The target is a cysteine proteinase inhibitor from Mesangiospermae.

Target sequence: MATLAGGIYDSASQNSSKVEELARFAIDEHNKKANATLELVGVVKVKEQVVAGQMYYLTLEAKESNGEKKLYEAKIWVKPWMDFKELQEFKELDDSLAA

Starting minibinder sequence: SLNLTPEQIQNIFNMMFMKWQYLEENADSERGRREAKRIERLLKRFYRRYREEIEREAQRELREEALNR

Here is the predicted structure of the unmutated complex.
């Protein structure tokens, strides 16, 4: 029997209010957990996956306290029917991708 | 009594979720918003009944996706 859980796909709605809310959530959670001071600059890419809710893979540009801009990937699991969001992973991307 | 497989449970849940998500993003009428609320109720009820199976299958799917990268 075929599973309806989808693979990861690119989203066309990179700057929707939902995406901006999730990006800010990821930055705030990371800053709290890692005792960091990143400032969200913008969302570069959004990928989504349906899996008991939605898994969001956001490519974010954020600024460190020294003004240096870097790219990060945030993985957020959202279960809207229970008002649940959780930052699953937050990692810095390689400098070769920061053009 | 019917015994749904974990995969069947996941498929049913994801279908309802995708329909609900579509309505939330595209409904611009009172009827559409009411339909979205109805699907949301069904989704919550189904999730409550089959939570463990839904979560287990989701973790399996996420693990499989990670291995295929």
């Amino acid at each position: 029997m075929a599973t309806l859980a989808g693979g990861i796909y690119d989203s066309a709605s990179q700057n929707s209010s939902k995406v901006e809310e999730l990006a800010r959530f990821a930055i705030d959670e990371h800053n709290k957990k890692a005792n960091a001071t990143l400032e969200l600059v913008g969302v570069v890419k959004v990928k989504e996956q349906v899996v008991a809710g939605q898994m969001y893979y956001l490519t974010l540009e954020a600024k460190e306290s020294n003004g240096e801009k870097k790219l990060y990937e945030a993985k957020i699991w959202v279960k809207p029917w229970m008002d649940f969001k959780e930052l699953q992973e937050f990692k810095e991307l390689d400098d070769s991708l920061a053009a | 009594s019917l015994n749904l497989t974990p995969e069947q449970i996941q498929n049913i849940f994801n279908m309802m979720f995708m329909k609900w998500q579509y309505l939330e993003e595209n409904a611009d009428s009172e009827r559409g918003r009411r339909e979205a609320k109805r699907i949301e109720r069904l989704l919550k009820r189904f999730y409550r009944r089959y939570r463990e199976e839904i979560e287990r299958e989701a973790q399996r799917e996420l693990r499989e996706e990670a291995l295929n990268r």

All structures and changes in binding described here are computed predictions, and none has been confirmed by measurement.

## Design 1: F17N

After F17N, predicted binding deteriorates sharply against the reference, the best design so far and initially the starting sequence. In binder helix 1, F17 lies against target G53, Q54, P80 and W81. With asparagine, the binder cannot be placed reliably on the target, probably because a small polar amide cannot cover this surface as an aromatic ring does. F17 is retained.

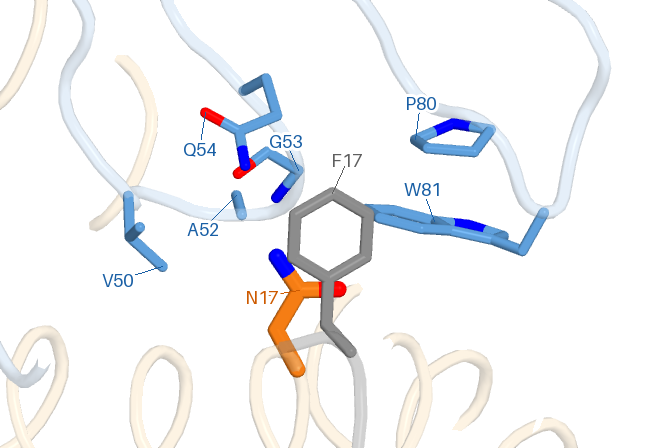
F17N, with the old side chain in gray, the new one in orange, and target V50, A52, G53, Q54, P80 and W81 in blue. Here and below, any dashes link polar atoms that lie close in one sampled model; the text goes by what most predictions agree on, which may be fewer bonds.

## Design 2: L43S

In silico, L43S should lower affinity for the target. The leucine, in binder helix 2, rests against target W81, whereas the serine variant yields no dependable model of the complex. Lost hydrophobic contact or a less stable helix could be responsible, and L43 stays.

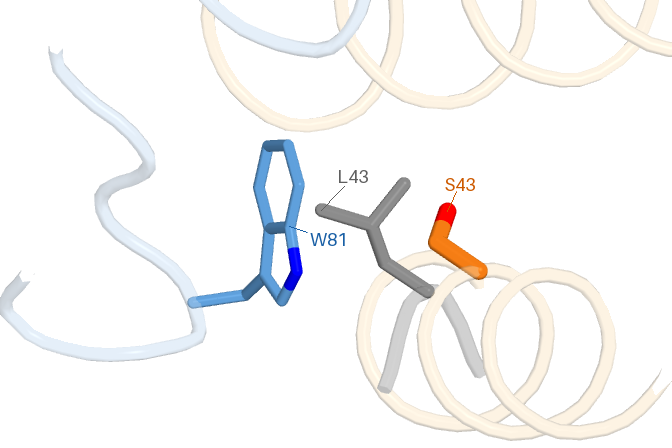
L43S beside target W81.

## Design 3: M18F

M18F is expected to make the binder inferior to the reference. M18, in binder helix 1, contacts target V50, but phenylalanine leaves the bound arrangement uncertain. Both side chains are hydrophobic, so the site may accommodate a flexible chain more readily than a rigid ring. Methionine is kept.

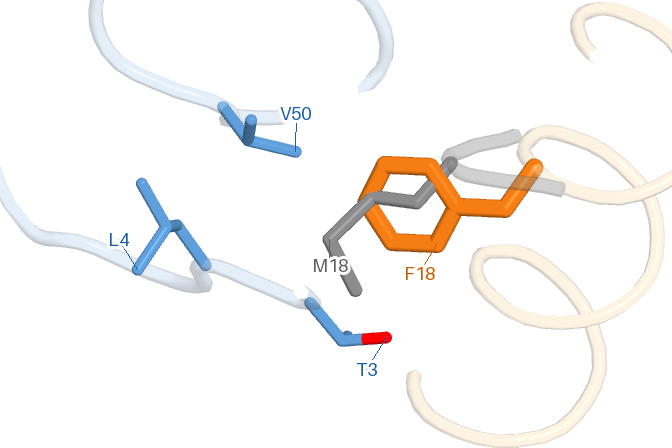
M18F with target T3, L4 and V50.

## Design 4: E65T

The computed effect of E65T is favorable for binding. Near the end of binder helix 2, threonine preserves the glutamate's contact with target I8 and adds a hydrogen bond to target Q49. Its methyl and hydroxyl groups plausibly suit these mixed nonpolar and polar surroundings. This design becomes the reference.

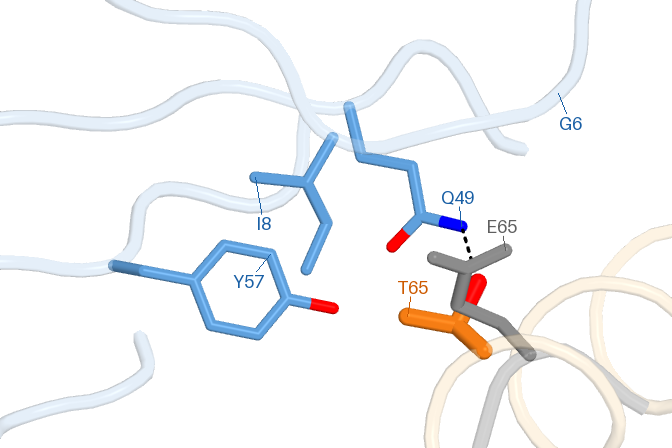
E65T among target G6, I8, Q49 and Y57.

## Design 5: R51A

Predicted binding remains comparable after R51A. The arginine, in binder helix 2, only grazes target M82, and alanine makes no persistent contact with the target. The long side chain apparently contributes little, and the reference is unchanged.

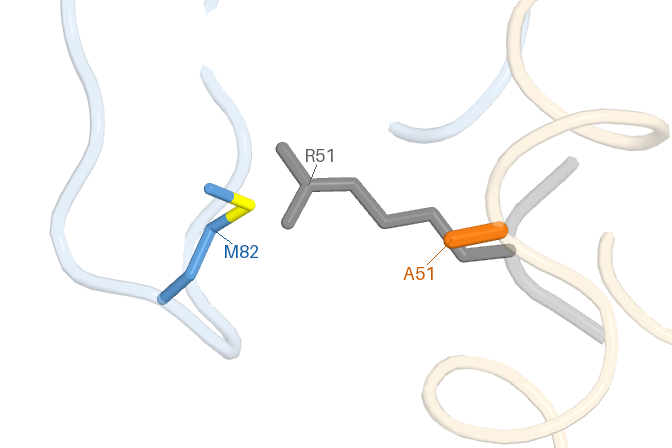
R51A beside target M82.

## Design 6: E40F

According to the modelling, E40F should raise affinity. E40, in binder helix 2, has no stable target partner, while phenylalanine reaches target P80 and W81. Binder W20 loses contact with that tryptophan, but the new ring probably more than compensates, since aromatic faces associate well with both proline and indole. E40F is carried forward with E65T.

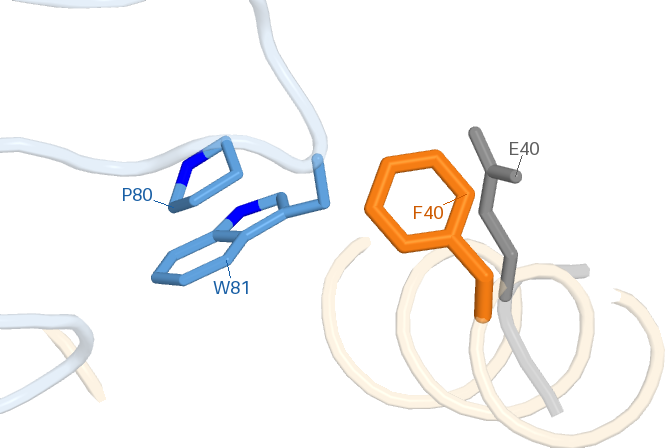
E40F with target P80 and W81.

## Design 7: Q10Y

In terms of predicted binding, Q10Y makes the binder superior to the reference. The glutamine in binder helix 1 merely brushes target A5. Tyrosine settles against target V51, and binder N14 gains contact with target A5. Covering the hydrophobic valine is a likely source of the gain, and Q10Y joins the reference.

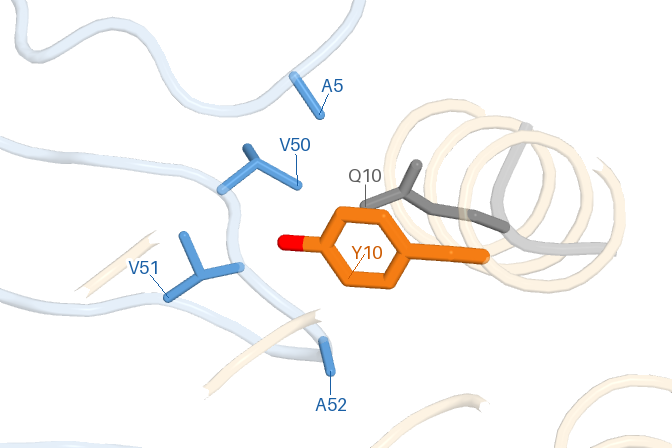
Q10Y with target A5, V50, V51 and A52.

## Design 8: Y47V

The predicted effect of Y47V is unfavorable for binding. Y47, in binder helix 2, spans target W81 and M82, whereas valine reaches only the tryptophan. The shorter side chain presumably covers too little of this hydrophobic loop, and tyrosine is retained.

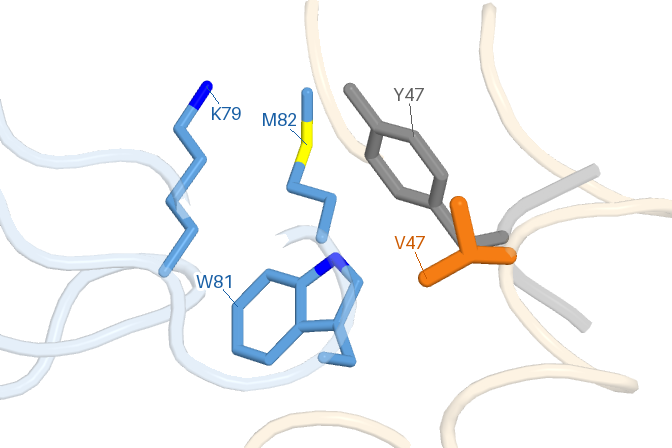
Y47V with target K79, W81 and M82.

## Design 9: W20Y

After W20Y, modelled binding stays about the same. W20, in binder helix 1, leans on target P80, while tyrosine holds no lasting target contact. The loss may matter little because binder F40 also covers that proline. The reference keeps W20.

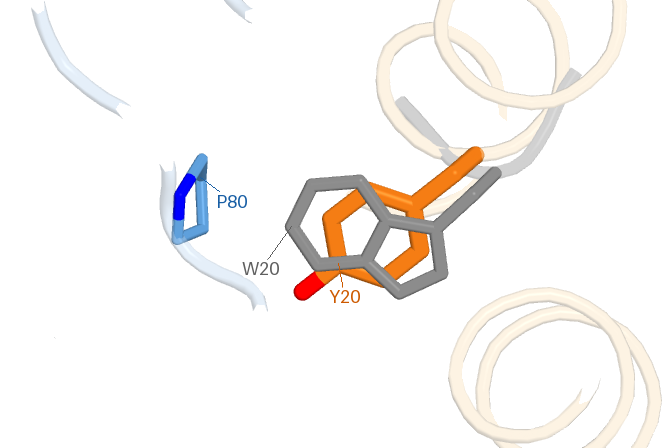
W20Y beside target P80.

## Design 10: E61S

In silico, E61S should leave affinity essentially unaltered. E61, in binder helix 2, lies against target G6 and hydrogen bonds to its backbone. Serine only skims target G6, Q49 and V51. The lost bond may offer little net benefit over bonding to water. The replacement is not carried forward.

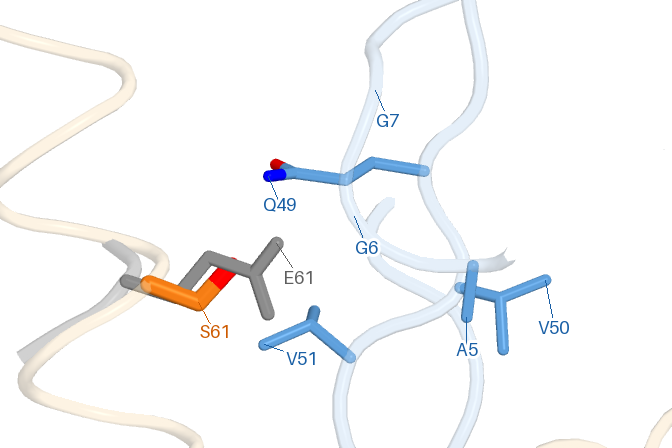
E61S among target A5, G6, G7, Q49, V50 and V51.

## Design 11: A58M

A58M is predicted to leave the binder inferior to the reference. A58, in binder helix 2, sits against target V51 and W77, and methionine also reaches target A52. Elsewhere, binder L43 gains contact with target W81, and binder Y47 touches and hydrogen bonds to target K79. However, binder L62 parts from target W77, and binder R69 loses its salt bridge to target E73. The larger side chain may shift the helix out of a close fit, so added contacts need not mean improvement. Alanine stays.

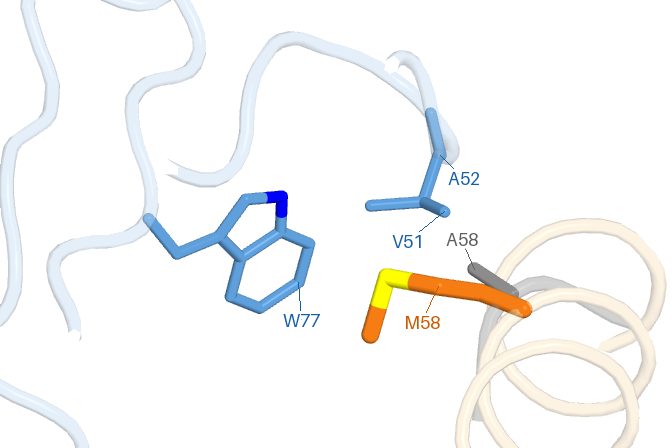
A58M with target V51, A52 and W77.

## Design 12: R69Y

The computed effect of R69Y is neutral for binding. At the binder's C terminus, a salt bridge to target E73 gives way to contact with target I8. The two interactions may be of similar value, or both may be minor. R69 remains in the reference.

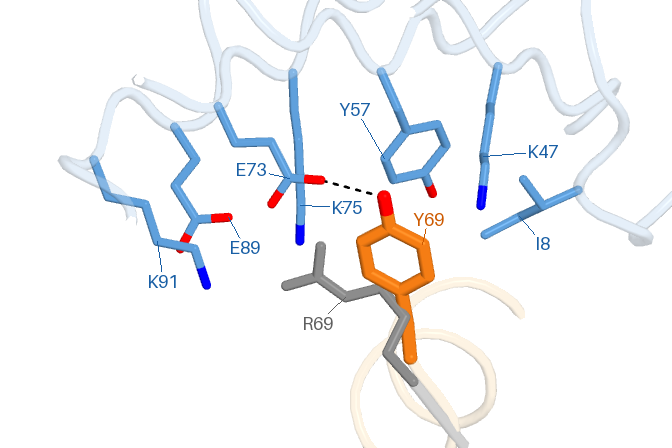
R69Y with target I8, K47, Y57, E73, K75, E89 and K91.

## Design 13: K44E

Predicted binding is comparable after K44E. Both side chains lie against target W81 from binder helix 2, although the replacement costs binder N14 its contact with target A5. Tolerance of the reversed charge suggests that the tryptophan mainly meets the aliphatic part of the side chain. K44 is kept.

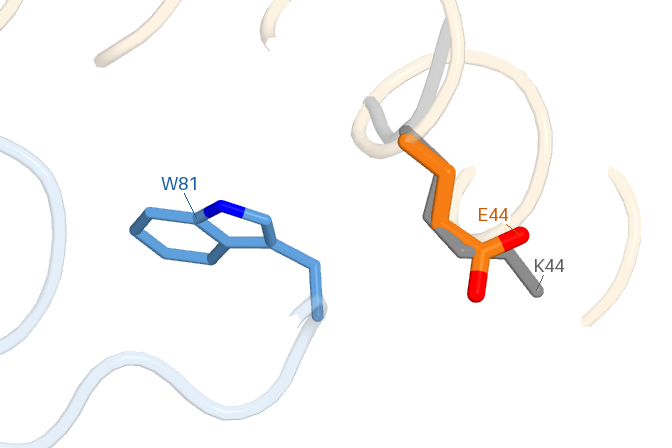
K44E beside target W81.

## Design 14: Q59R

Q59R is not expected to alter affinity appreciably. In binder helix 2, glutamine makes only glancing contact with target W77. Arginine engages that ring more fully but brings a positive charge near target K79, so the effects may cancel. The reference stands.

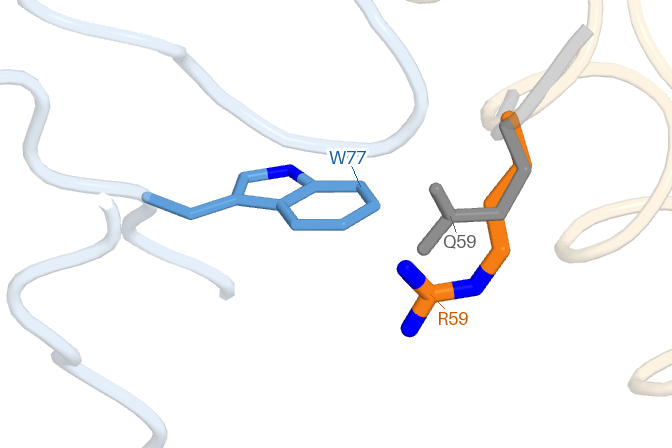
Q59R beside target W77.

## Design 15: R69L

In terms of modelled binding, R69L leaves the binder on par with the reference. Like tyrosine, a terminal leucine exchanges the salt bridge to target E73 for contact with target I8. An aliphatic group seems to offer no more here than an aromatic one, and arginine is retained.

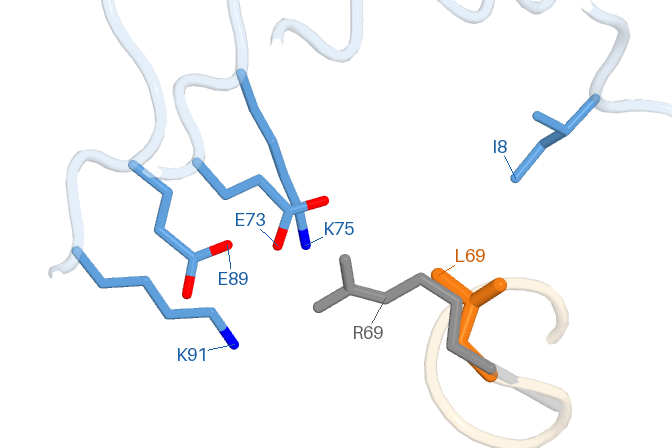
R69L with target I8, E73, K75, E89 and K91.

## Design 16: R69S

The predicted effect of R69S is neutral for binding. Serine gives up the salt bridge to target E73 without gaining any regular target contact. Taken with the tyrosine and leucine variants, this suggests that the binder's terminal side chain contributes little. The reference is unchanged.

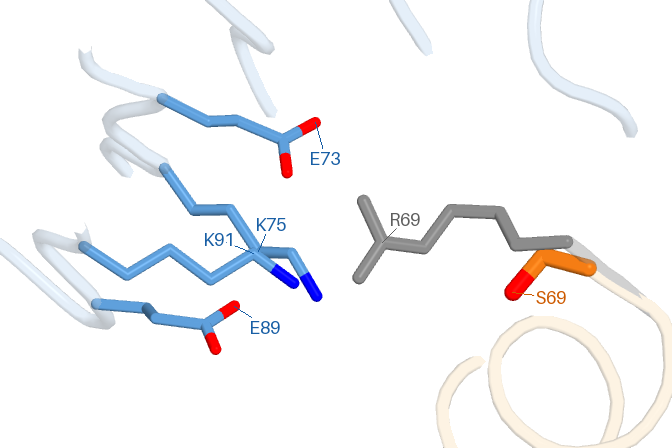
R69S with target E73, K75, E89 and K91.

## The final design and the target's preferences

The best design overall is design 7, which carries Q10Y, E40F and E65T. Its predicted binding is far better than that of the starting sequence, and its interface is modelled with confidence.

Final sequence: SLNLTPEQIYNIFNMMFMKWQYLEENADSERGRREAKRIFRLLKRFYRRYREEIEREAQRELRETALNR

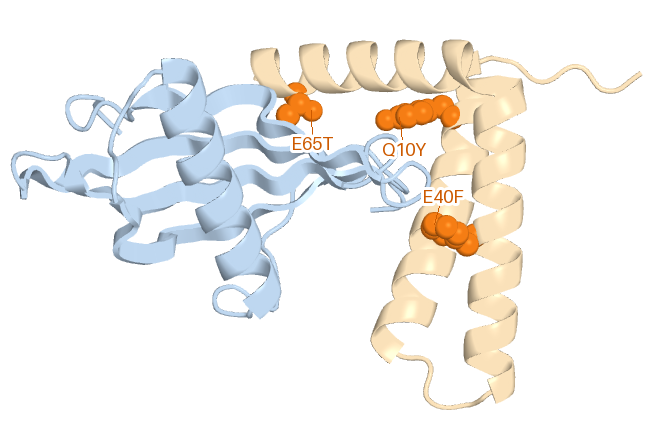
The final complex, with the target in pale blue, the binder in pale orange, and the side chains from Q10Y, E40F and E65T as orange spheres.

The predictions favor aromatic coverage of two target loops, one around V51 to G53 and the other at P80 to M82. Binder F17 bridges them, Y10 meets the first, and F40 and Y47 cover the second. Binder F13 also touches both, although no replacement tests its importance. Toward the target's strands, fit appears to matter more than bulk. The binder is predicted to do best with a flexible methionine at 18, a small alanine at 58, and a threonine at 65 that can touch target I8 while hydrogen bonding to target Q49.

The predictions argue against small polar replacements for binder F17 or L43, a shorter side chain at 47, a rigid ring at 18, and added bulk at 58. Binder positions 20, 44, 51, 59, 61 and 69 tolerate the replacements examined without a clear gain. On the whole, the predictions favor well-fitted hydrophobic and aromatic contact over adjustments to the surrounding charges.